# Designing a nanobody against Sm D2

The target is small nuclear ribonucleoprotein Sm D2: MNRGEEDKDGERTEEEEFSTGPLSVLTMSVRNNTQVLINCRNNRKLLGRVKAFDRHCNMVLENVKEMWTEVPKTGRGKKRAKPVNKDRFISKMFLRGDSVIIVLRNPK

The starting nanobody, numbered sequentially along its chain: QLQLVESGGGLVQAGGSMRLSCAASGTISDYEMGWHRQAPGKQRELVAKIIVFWPTYDDSVKGRFTISRDNTKNTVYLQMNSLKVEDTAVYYCAAEKTDDPDLLYWGQGTQVTVSS

Folding the sequences together gives this model.
């Protein structure tokens, strides 16, 4: 039986919105200390844990594996170079939300 | 604590193919999985690794070797094609925790011998 100070009709707190709304994908990473895979606009993929985020999908990420593809421009000029996968480790980073295209939860 | 067991090694003629398997004692979904090799008198070197679905390869094996993983079976594979005598080595499976590089586990290794 709810009385008084319970939530207002139709209104959600920021915490409720982050728990049940579309940003819950990020909340689950924070709460459960689990990884997400983030596809970014610059063709970079980021595998990491979301430490903090805001309503604009700006994020602080930890223990990130950044992955991308490069096409070598070696002395093999006439042959089509095959793309080469690259990766690097980033211990902590800030990610602007406008760079985010897709976030995959539990990337298995 | 994660135990890794390689299998599938042996003797193969140059130009042949061989598939290595690495069975893990537990869940590998949070691990970057890899294959390393050590030839006699040389240092152990990375051959291939896979971060989730993102494989990377040493230049010496690119186009000939394929790493894959099956997380439901806790198994990692290395398909080796167009084998060369230079590929002769002990091949080791490795697991590195993707968010903690200090947690690194190794298998016992499996011998691959490529004869001319």
């Amino acid at each position: 039986m709810n009385r008084g100070e319970e939530d207002k009709d139709g209104e959600r707190t920021e915490e409720e919105e982050f728990s049940t709304g579309p940003l819950s994908v990020l909340t689950m990473s924070v709460r459960n200390n689990t990884q997400v895979l983030i596809n970014c606009r610059n063709n970079r993929k980021l595998l990491g844990r979301v430490k903090a985020f805001d309503r604009h999908c700006n994020m602080v990420l930890e223990n990130v594996k950044e992955m991308w593809t490069e096409v070598p421009k070696t002395g093999r000029g006439k042959k089509r170079a095959k793309p080469v996968n690259k990766d690097r480790f980033i211990s902590k980073m800030f990610l602007r939300g406008d760079s985010v295209i897709i976030v995959l939860r539990n990337p298995k | 604590q994660l135990q890794l067991v390689e299998s599938g090694g042996g003797l193969v003629q140059a130009g042949g193919s061989m598939r290595l398997s690495c069975a893990a004692s537990g869940t590998i979904s949070d691990y970057e999985m890899g294959w390393h090799r050590q030839a006699p008198g040389k240092q152990r070197e990375l051959v291939a690794k896979i971060i989730v679905f993102w494989p990377t390869y040493d230049d010496s094996v690119k186009g000939r070797f394929t790493i894959s993983r099956d997380n439901t079976k806790n198994t990692v594979y290395l398909q080796m094609n167009s084998l060369k005598v230079e590929d002769t080595a002990v091949y080791y499976c490795a697991a590195e925790k993707t968010d903690d590089p200090d947690l690194l586990y190794w298998g016992q290794g499996t011998q691959v011998t490529v004869s001319s």

Every structure here, and every gain, loss or lack of change, is a computed estimate rather than a measurement.

## P55E and E96Q

What happens when the binder takes P55E in CDR2 and E96Q in CDR3?

Prediction: The design ranks better and becomes the current lead. Glu55 keeps proline's backbone hydrogen bond to target Asn85, while Gln96 gives up a marginal contact with target Lys65. These small differences do not explain the gain.

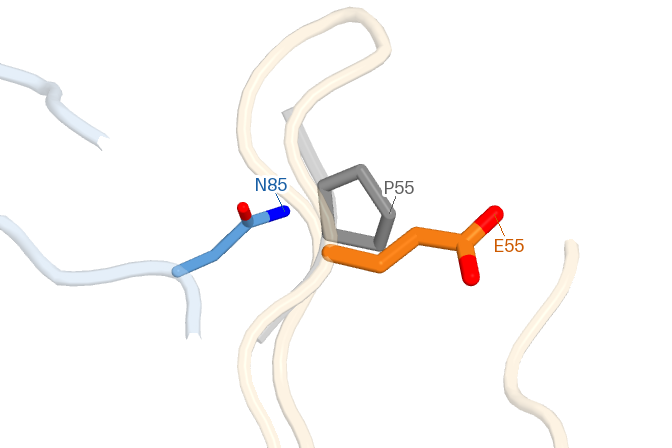
P55E beside target Asn85, with the old side chain gray, the new one orange and target residues blue. Only one of the repeated predictions is pictured each time, with dashes for its possible hydrogen bonds; the discussion ignores those that don't recur across predictions.

## K49R and E55I

How does the lead respond to K49R and E55I, both in CDR2?

Prediction: It ranks far worse. Binder Arg49 retains the salt bridge to target Asp87 and avoids lysine's closeness to the positive target Lys65. Ile55 keeps the backbone bond, so the contacts leave the drop unexplained.

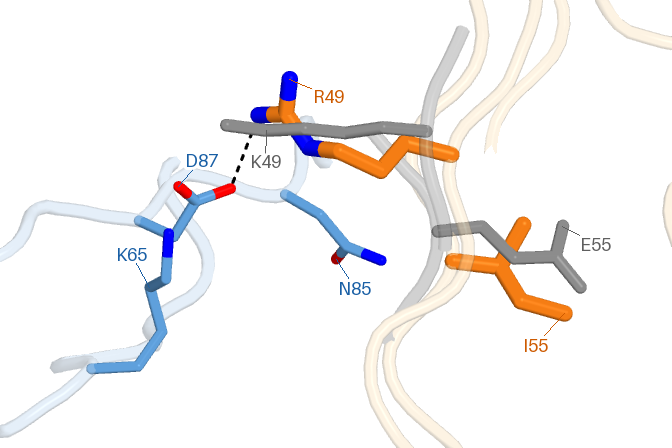
K49R and E55I with target Lys65, Asn85 and Asp87.

## I51Y and V52E

What if I51Y and V52E bring a ring and a charge into CDR2?

Prediction: The design ranks lower. Ile51 rests against target Lys65, Met67 and Asp87, whereas Tyr51 meets target Leu47 instead. Glu52 still touches target Lys108. Binder Phe53 loses its packing and Trp54 its hydrogen bond, suggesting a displaced loop.

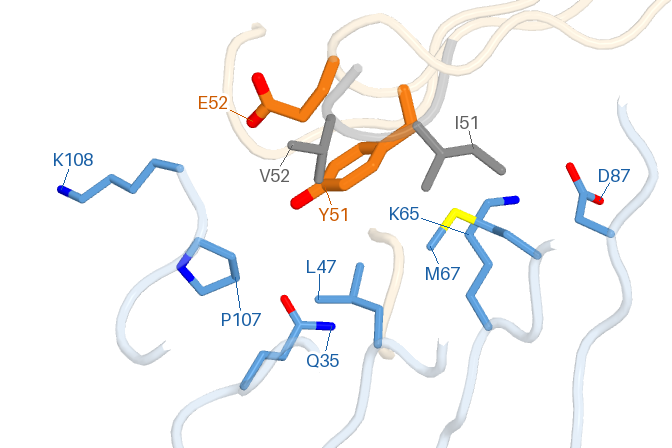
I51Y and V52E with target Leu47, Lys65, Met67, Asp87 and Lys108.

## K49R and E55D

How does K49R fare alongside E55D?

Prediction: Computed affinity decreases sharply. The bonds to target Asp87 and Asn85 survive, although binder Asp99 stops packing against target Arg49. Both designs with K49R have fallen, so arginine may suit this lead poorly, but neither isolates it.

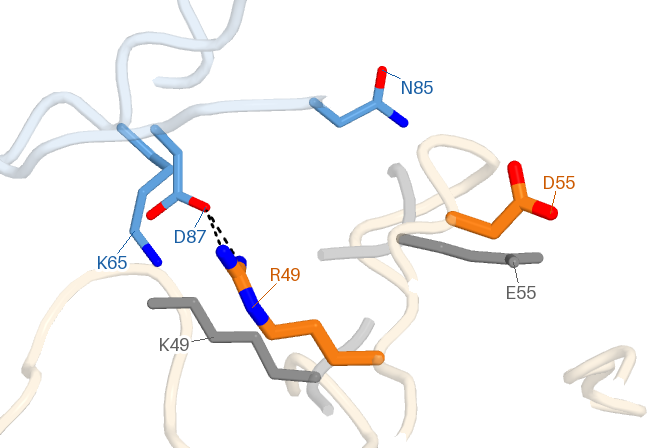
K49R and E55D near target Lys65, Asn85 and Asp87.

## E32D and I51L

What follows from two conservative mutations, E32D in CDR1 and I51L?

Prediction: The pair is predicted to impair binding. The shorter Asp32 still bridges to target Lys65, but Leu51 no longer reaches target Asp87, and binder Thr98 leaves target Gln35 and Leu47. Isoleucine's particular branching may matter.

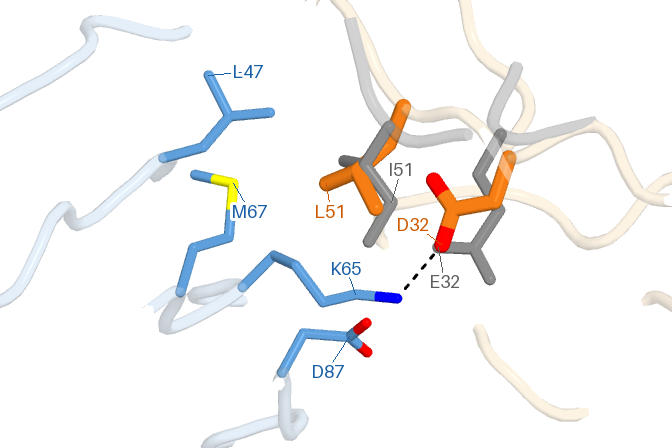
I51L and E32D with target Leu47, Lys65, Met67 and Asp87.

## E32A, F53D, E55I and L104T

Where do E32A, F53D, E55I and L104T, spread over all three CDRs, take the design?

Prediction: It ranks higher and becomes the current lead. Ala32 drops the salt bridge to target Lys65, and Asp53 drops phenylalanine's packing against target Leu37 and Lys45. Ile55 keeps its backbone bond, and position 104 stays off the target. Meanwhile binder Trp54 gains target Thr69, and binder Lys49 is no longer near target Lys65. Added packing and less repulsion may outweigh the losses.

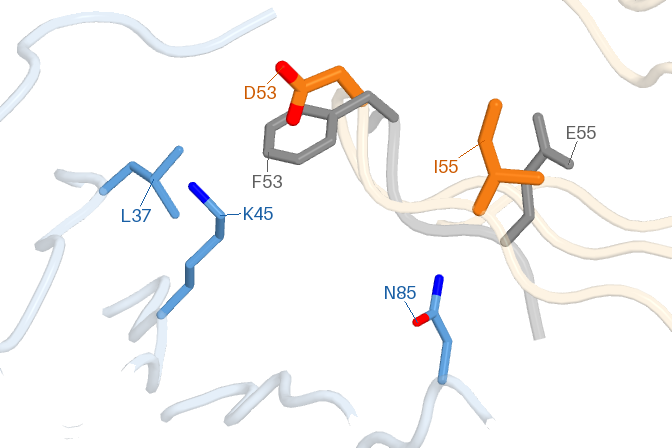
F53D and E55I with target Leu37, Lys45 and Asn85.

## W54I and T98Q

What do W54I in CDR2 and T98Q in CDR3 do?

Prediction: The design ranks far lower and cannot be placed reliably on the target. In the lead, Trp54 lies against target Lys45, Met67, Trp68, Thr69 and Asn85 and hydrogen-bonds to the backbone of target Lys86, while Thr98 bonds to target Gln35. Isoleucine probably cannot cover the indole's broad footprint, though T98Q may contribute.

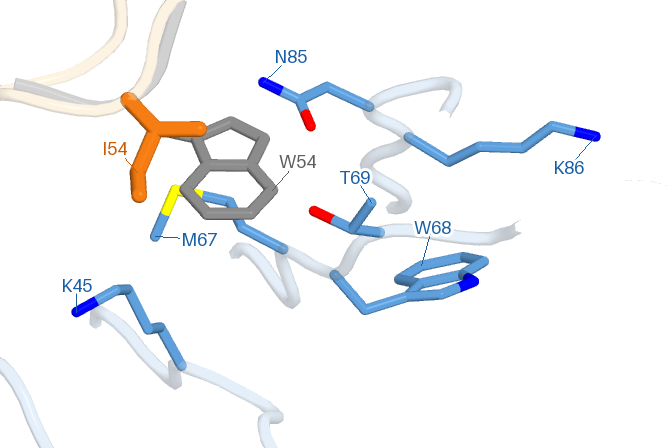
W54I laid onto the earlier pose, with target Lys45, Met67, Trp68 and Lys86.

## I51N, W54S, I55H and T98Q

How do the polar replacements I51N, W54S, I55H and T98Q compare?

Prediction: Modelled affinity decreases greatly, and no dependable complex emerges. Asn51 and Ser54 plausibly remove much of the nonpolar surface that covers target Met67.

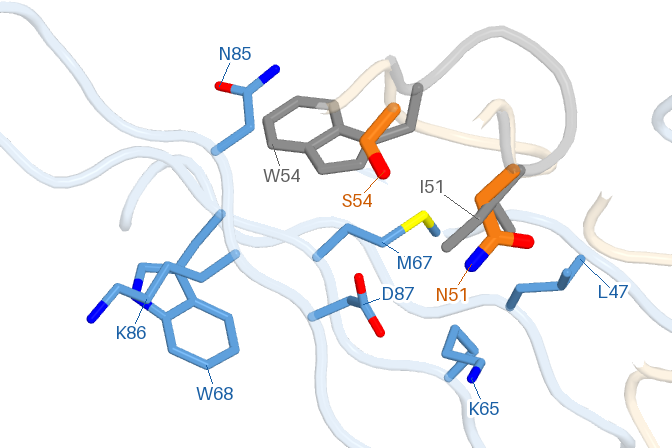
W54S and I51N overlaid on the earlier pose, near target Lys65, Met67 and Trp68.

## I51G and D99Q

What about I51G with D99Q in CDR3?

Prediction: This design ranks far worse, and its placement is uncertain. Glycine removes Ile51's packing side chain, and neutral glutamine cannot reproduce Asp99's salt bridge to target Arg49. Either could be responsible.

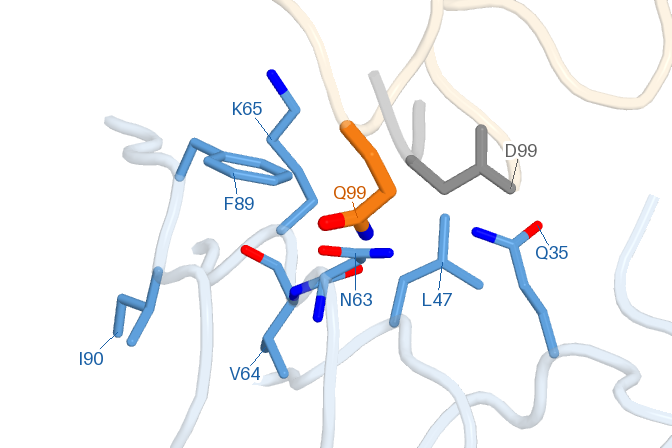
D99Q superimposed on the earlier pose, with target Gln35, Asn63 and Phe89.

## T56H and D99L

Which way do T56H and D99L move the ranking?

Prediction: The design ranks far lower, with no trustworthy pose. In the lead, Thr56 only grazes target Asn85 and Asp87. A bulkier histidine might crowd them, while Leu99 removes the charge facing target Arg49.

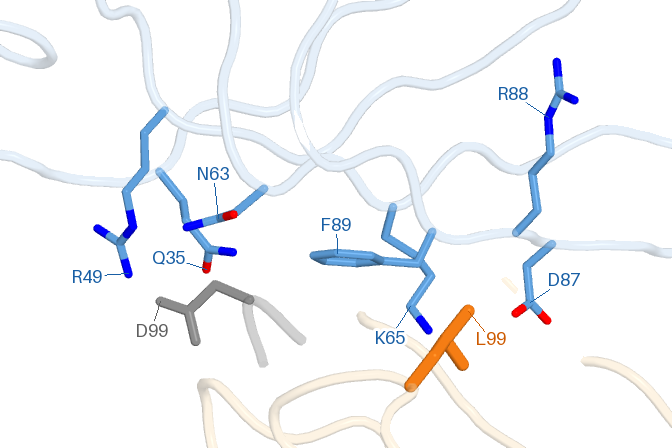
D99L laid onto the earlier pose, near target Arg49, Asn63 and Phe89.

## I51F, W54F, I55E and D102N

What comes of combining I51F, W54F, I55E and D102N?

Prediction: The set is predicted to impair binding severely, and the pose is unresolved. Asp102 has no lasting target contact in the lead, and an earlier lead carries Glu55, so suspicion falls on the phenylalanines.

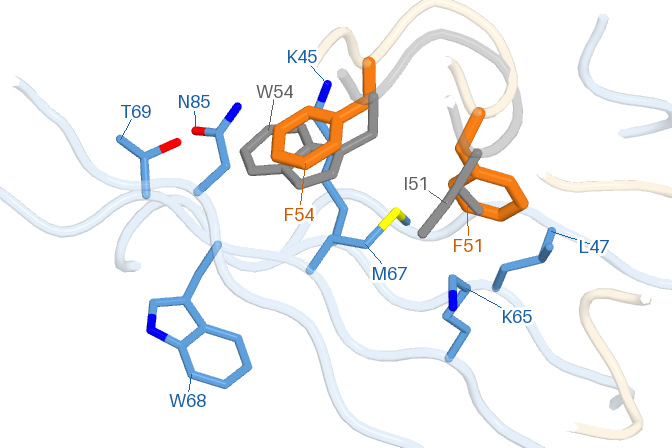
W54F and I51F with target Lys45, Lys65, Met67 and Trp68.

## D99Y and P101M

How does CDR3 respond to D99Y and P101M?

Prediction: The design ranks far worse. Tyr99 still leans on target Arg49 but forms no salt bridge, and Met101 touches target Phe89 as proline does. Binder Ile51 also loses target Lys65. The missing charge or a loosened loop may be the cause.

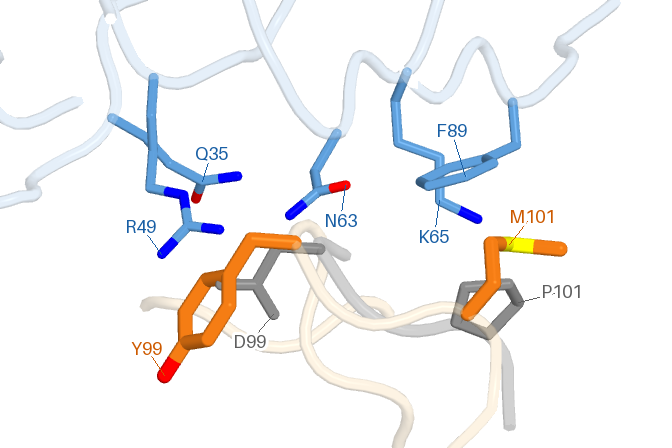
D99Y and P101M beside target Arg49 and Phe89.

## I51F and W54F

What do I51F and W54F do by themselves?

Prediction: Computed affinity decreases steeply, again without a reliable pose. This pair is therefore enough for a large loss. Phe54 lacks tryptophan's reach and ring NH, and Phe51 may be too bulky, but their effects remain unseparated.

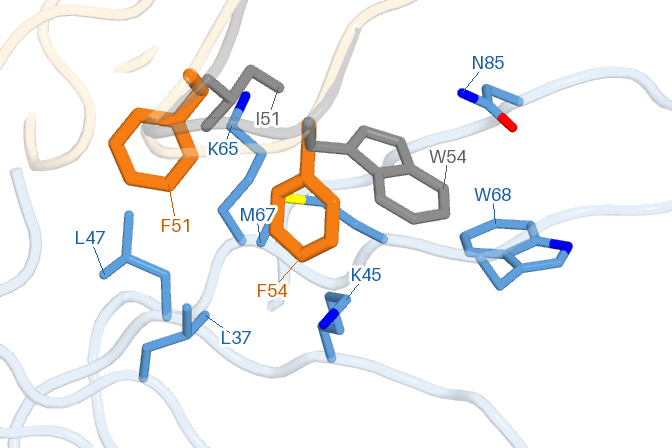
W54F and I51F overlaid on the earlier pose, with target Lys45, Met67 and Trp68.

## D100E and P101A

What is the effect of D100E and P101A in CDR3?

Prediction: The ranking is about the same, and the lead stands. Glu100 skims target Phe89 as aspartate does, and Ala101 keeps proline's packing there. The proline ring appears dispensable, which points toward D99Y in the earlier loss.

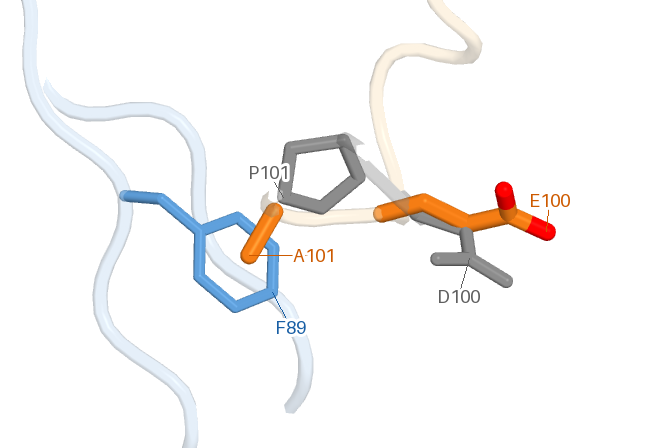
P101A and D100E beside target Phe89.

## A32E and T104L

What if A32E and T104L restore two starting residues?

Prediction: Modelled affinity is essentially unchanged, so the lead stays. Glu32 regains its salt bridge to target Lys65 but sits near the negative target Asp87, and these effects may cancel. Leu104 makes no lasting contact. The earlier four-mutation gain thus probably comes from F53D, E55I or both.

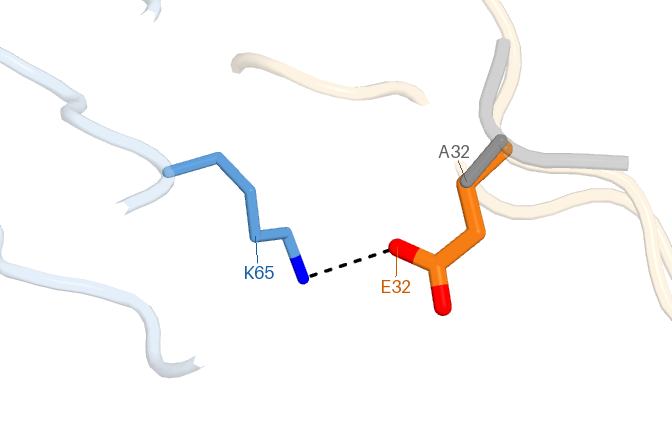
A32E beside target Lys65.

## I51L, W54P, T98R and P101E

What happens when I51L and W54P in CDR2 join T98R and P101E in CDR3?

Prediction: The design ranks far lower, and its position on the target is unclear. Proline has no indole to spread across target Met67 and Trp68, and it may bend the loop. Leu51, Arg98 and Glu101 also replace residues that touch the target, so the loss cannot be pinned on one mutation.

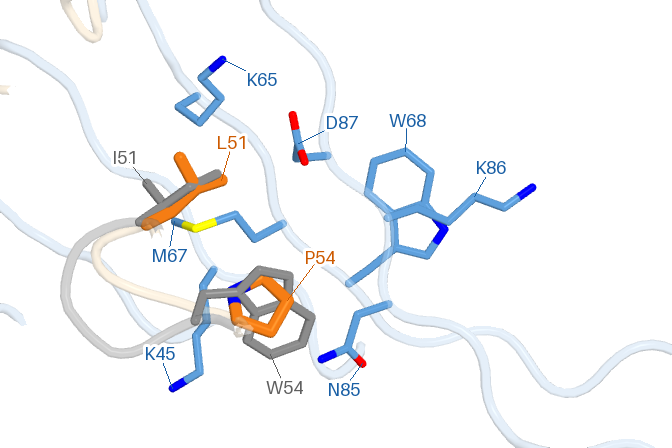
W54P and I51L laid onto the earlier pose, with target Lys65, Met67, Trp68 and Asp87.

## K49R and P101D

How does K49R fare when paired with P101D?

Prediction: The pair is predicted to improve binding and gives the new current lead. Binder Arg49 keeps the salt bridge to target Asp87 and now packs against it and target Phe89, which Asp101 vacates. Binder Ala32 and Gln96 also meet that ring, and Thr56 hydrogen-bonds to target Asp87. In exchange, binder Thr98 loses its contacts and Asp99 its salt bridge.

Arginine's flat guanidinium group suits an aromatic neighbor. Given the earlier losses with K49R, any benefit probably depends on Asp101 or other intervening mutations.

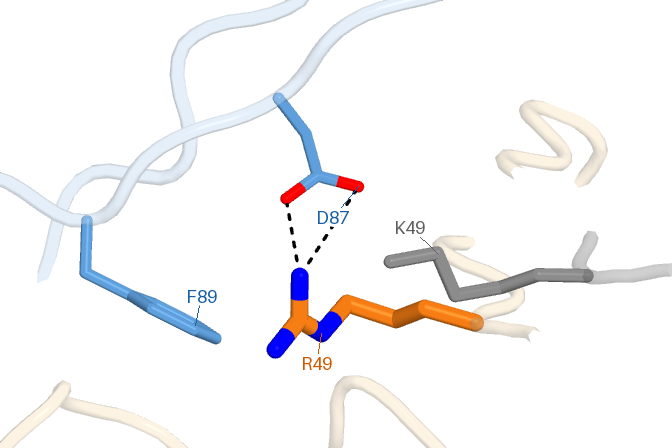
K49R with target Asp87 and Phe89.

## R49K and I55P

What if R49K and I55P return two CDR2 positions to their starting residues?

Prediction: The design ranks far worse. Lys49 keeps the salt bridge to target Asp87 but not arginine's packing against it and target Phe89, and Pro55 keeps the backbone bond to target Asn85. Binder Trp54 leaves target Thr69, and Thr56 trades its hydrogen bond for looser contacts. Binder Thr98 regains target Gln35, which apparently does not compensate.

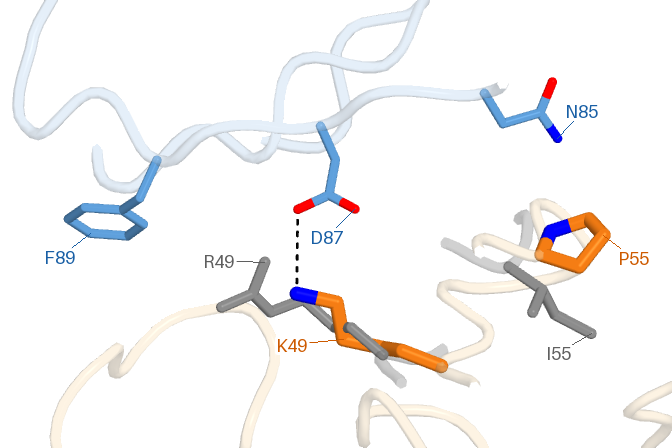
R49K and I55P with target Asn85, Asp87 and Phe89.

## A32E, R49K, D53F and I55E

Where does the design land with A32E, R49K, D53F and I55E?

Prediction: Computed affinity decreases greatly. Glu32 bridges to target Lys65 again, though close to target Asp87, Phe53 returns to target Leu37 and Lys45, and Glu55 holds the backbone bond. However, binder Lys49 and Gln96 miss target Phe89, Trp54 loses target Thr69, and Thr56 loses its bond to target Asp87. Both designs with R49K fall, suggesting that arginine matters in this lead, although neither tests it alone.

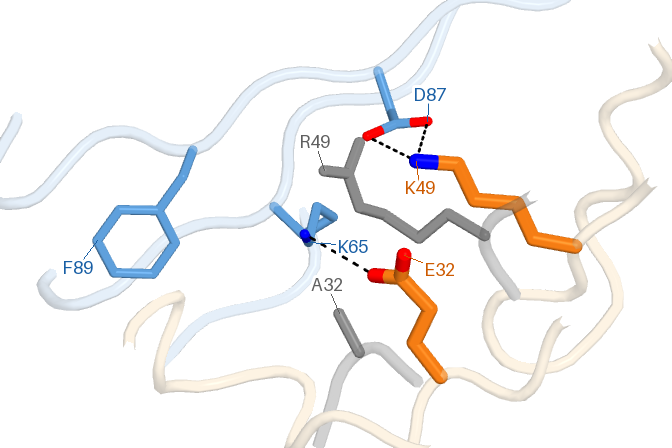
R49K and A32E with target Lys65, Asp87 and Phe89.

## What does Sm D2 want from a binder?

The best design ranks far better than the start and carries E32A, K49R, F53D, P55I, E96Q, P101D and L104T: QLQLVESGGGLVQAGGSMRLSCAASGTISDYAMGWHRQAPGKQRELVARIIVDWITYDDSVKGRFTISRDNTKNTVYLQMNSLKVEDTAVYYCAAQKTDDDDLTYWGQGTQVTVSS

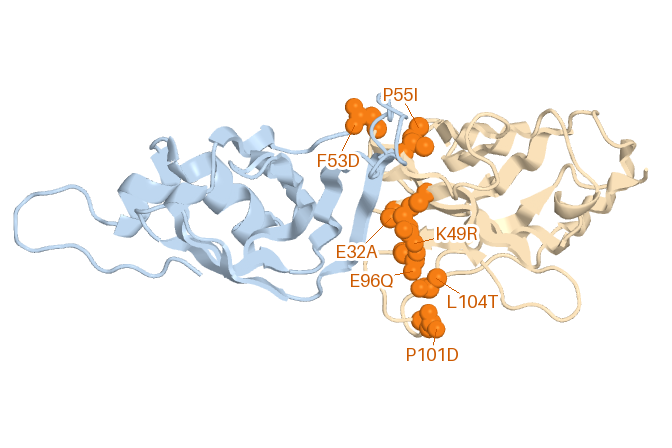
The final complex, with the target pale blue, the binder pale orange and side chains that differ from the start as orange spheres.

The predictions favor an interface carried by CDR2. Binder Trp54 spreads a large ring across the target's strands and bonds to the backbone of target Lys86, while Ile51 sets a branched aliphatic side chain against target Lys65, Met67 and Asp87. Every design replacing either ranks lower, always alongside other mutations. Binder position 49 holds a positive charge against target Asp87, and arginine appears preferable once Asp101 is present and target Phe89 is within reach. Binder Thr56 adds a hydrogen bond to the same aspartate.

The predictions also favor keeping binder Asp99, since designs with neutral replacements rank far worse. In the final model, however, it rests on target Phe89, and binder Asp30 supplies the salt bridge to target Arg49. Binder position 55 bonds through its backbone with varied side chains, and positions 32, 100 and 104 look tolerant in the lead where they are tested with little effect. The changes to avoid are shrinking Trp54, reshaping Ile51, removing the charge at 99, and restoring outlying contacts at the expense of those around target Asp87 and Phe89.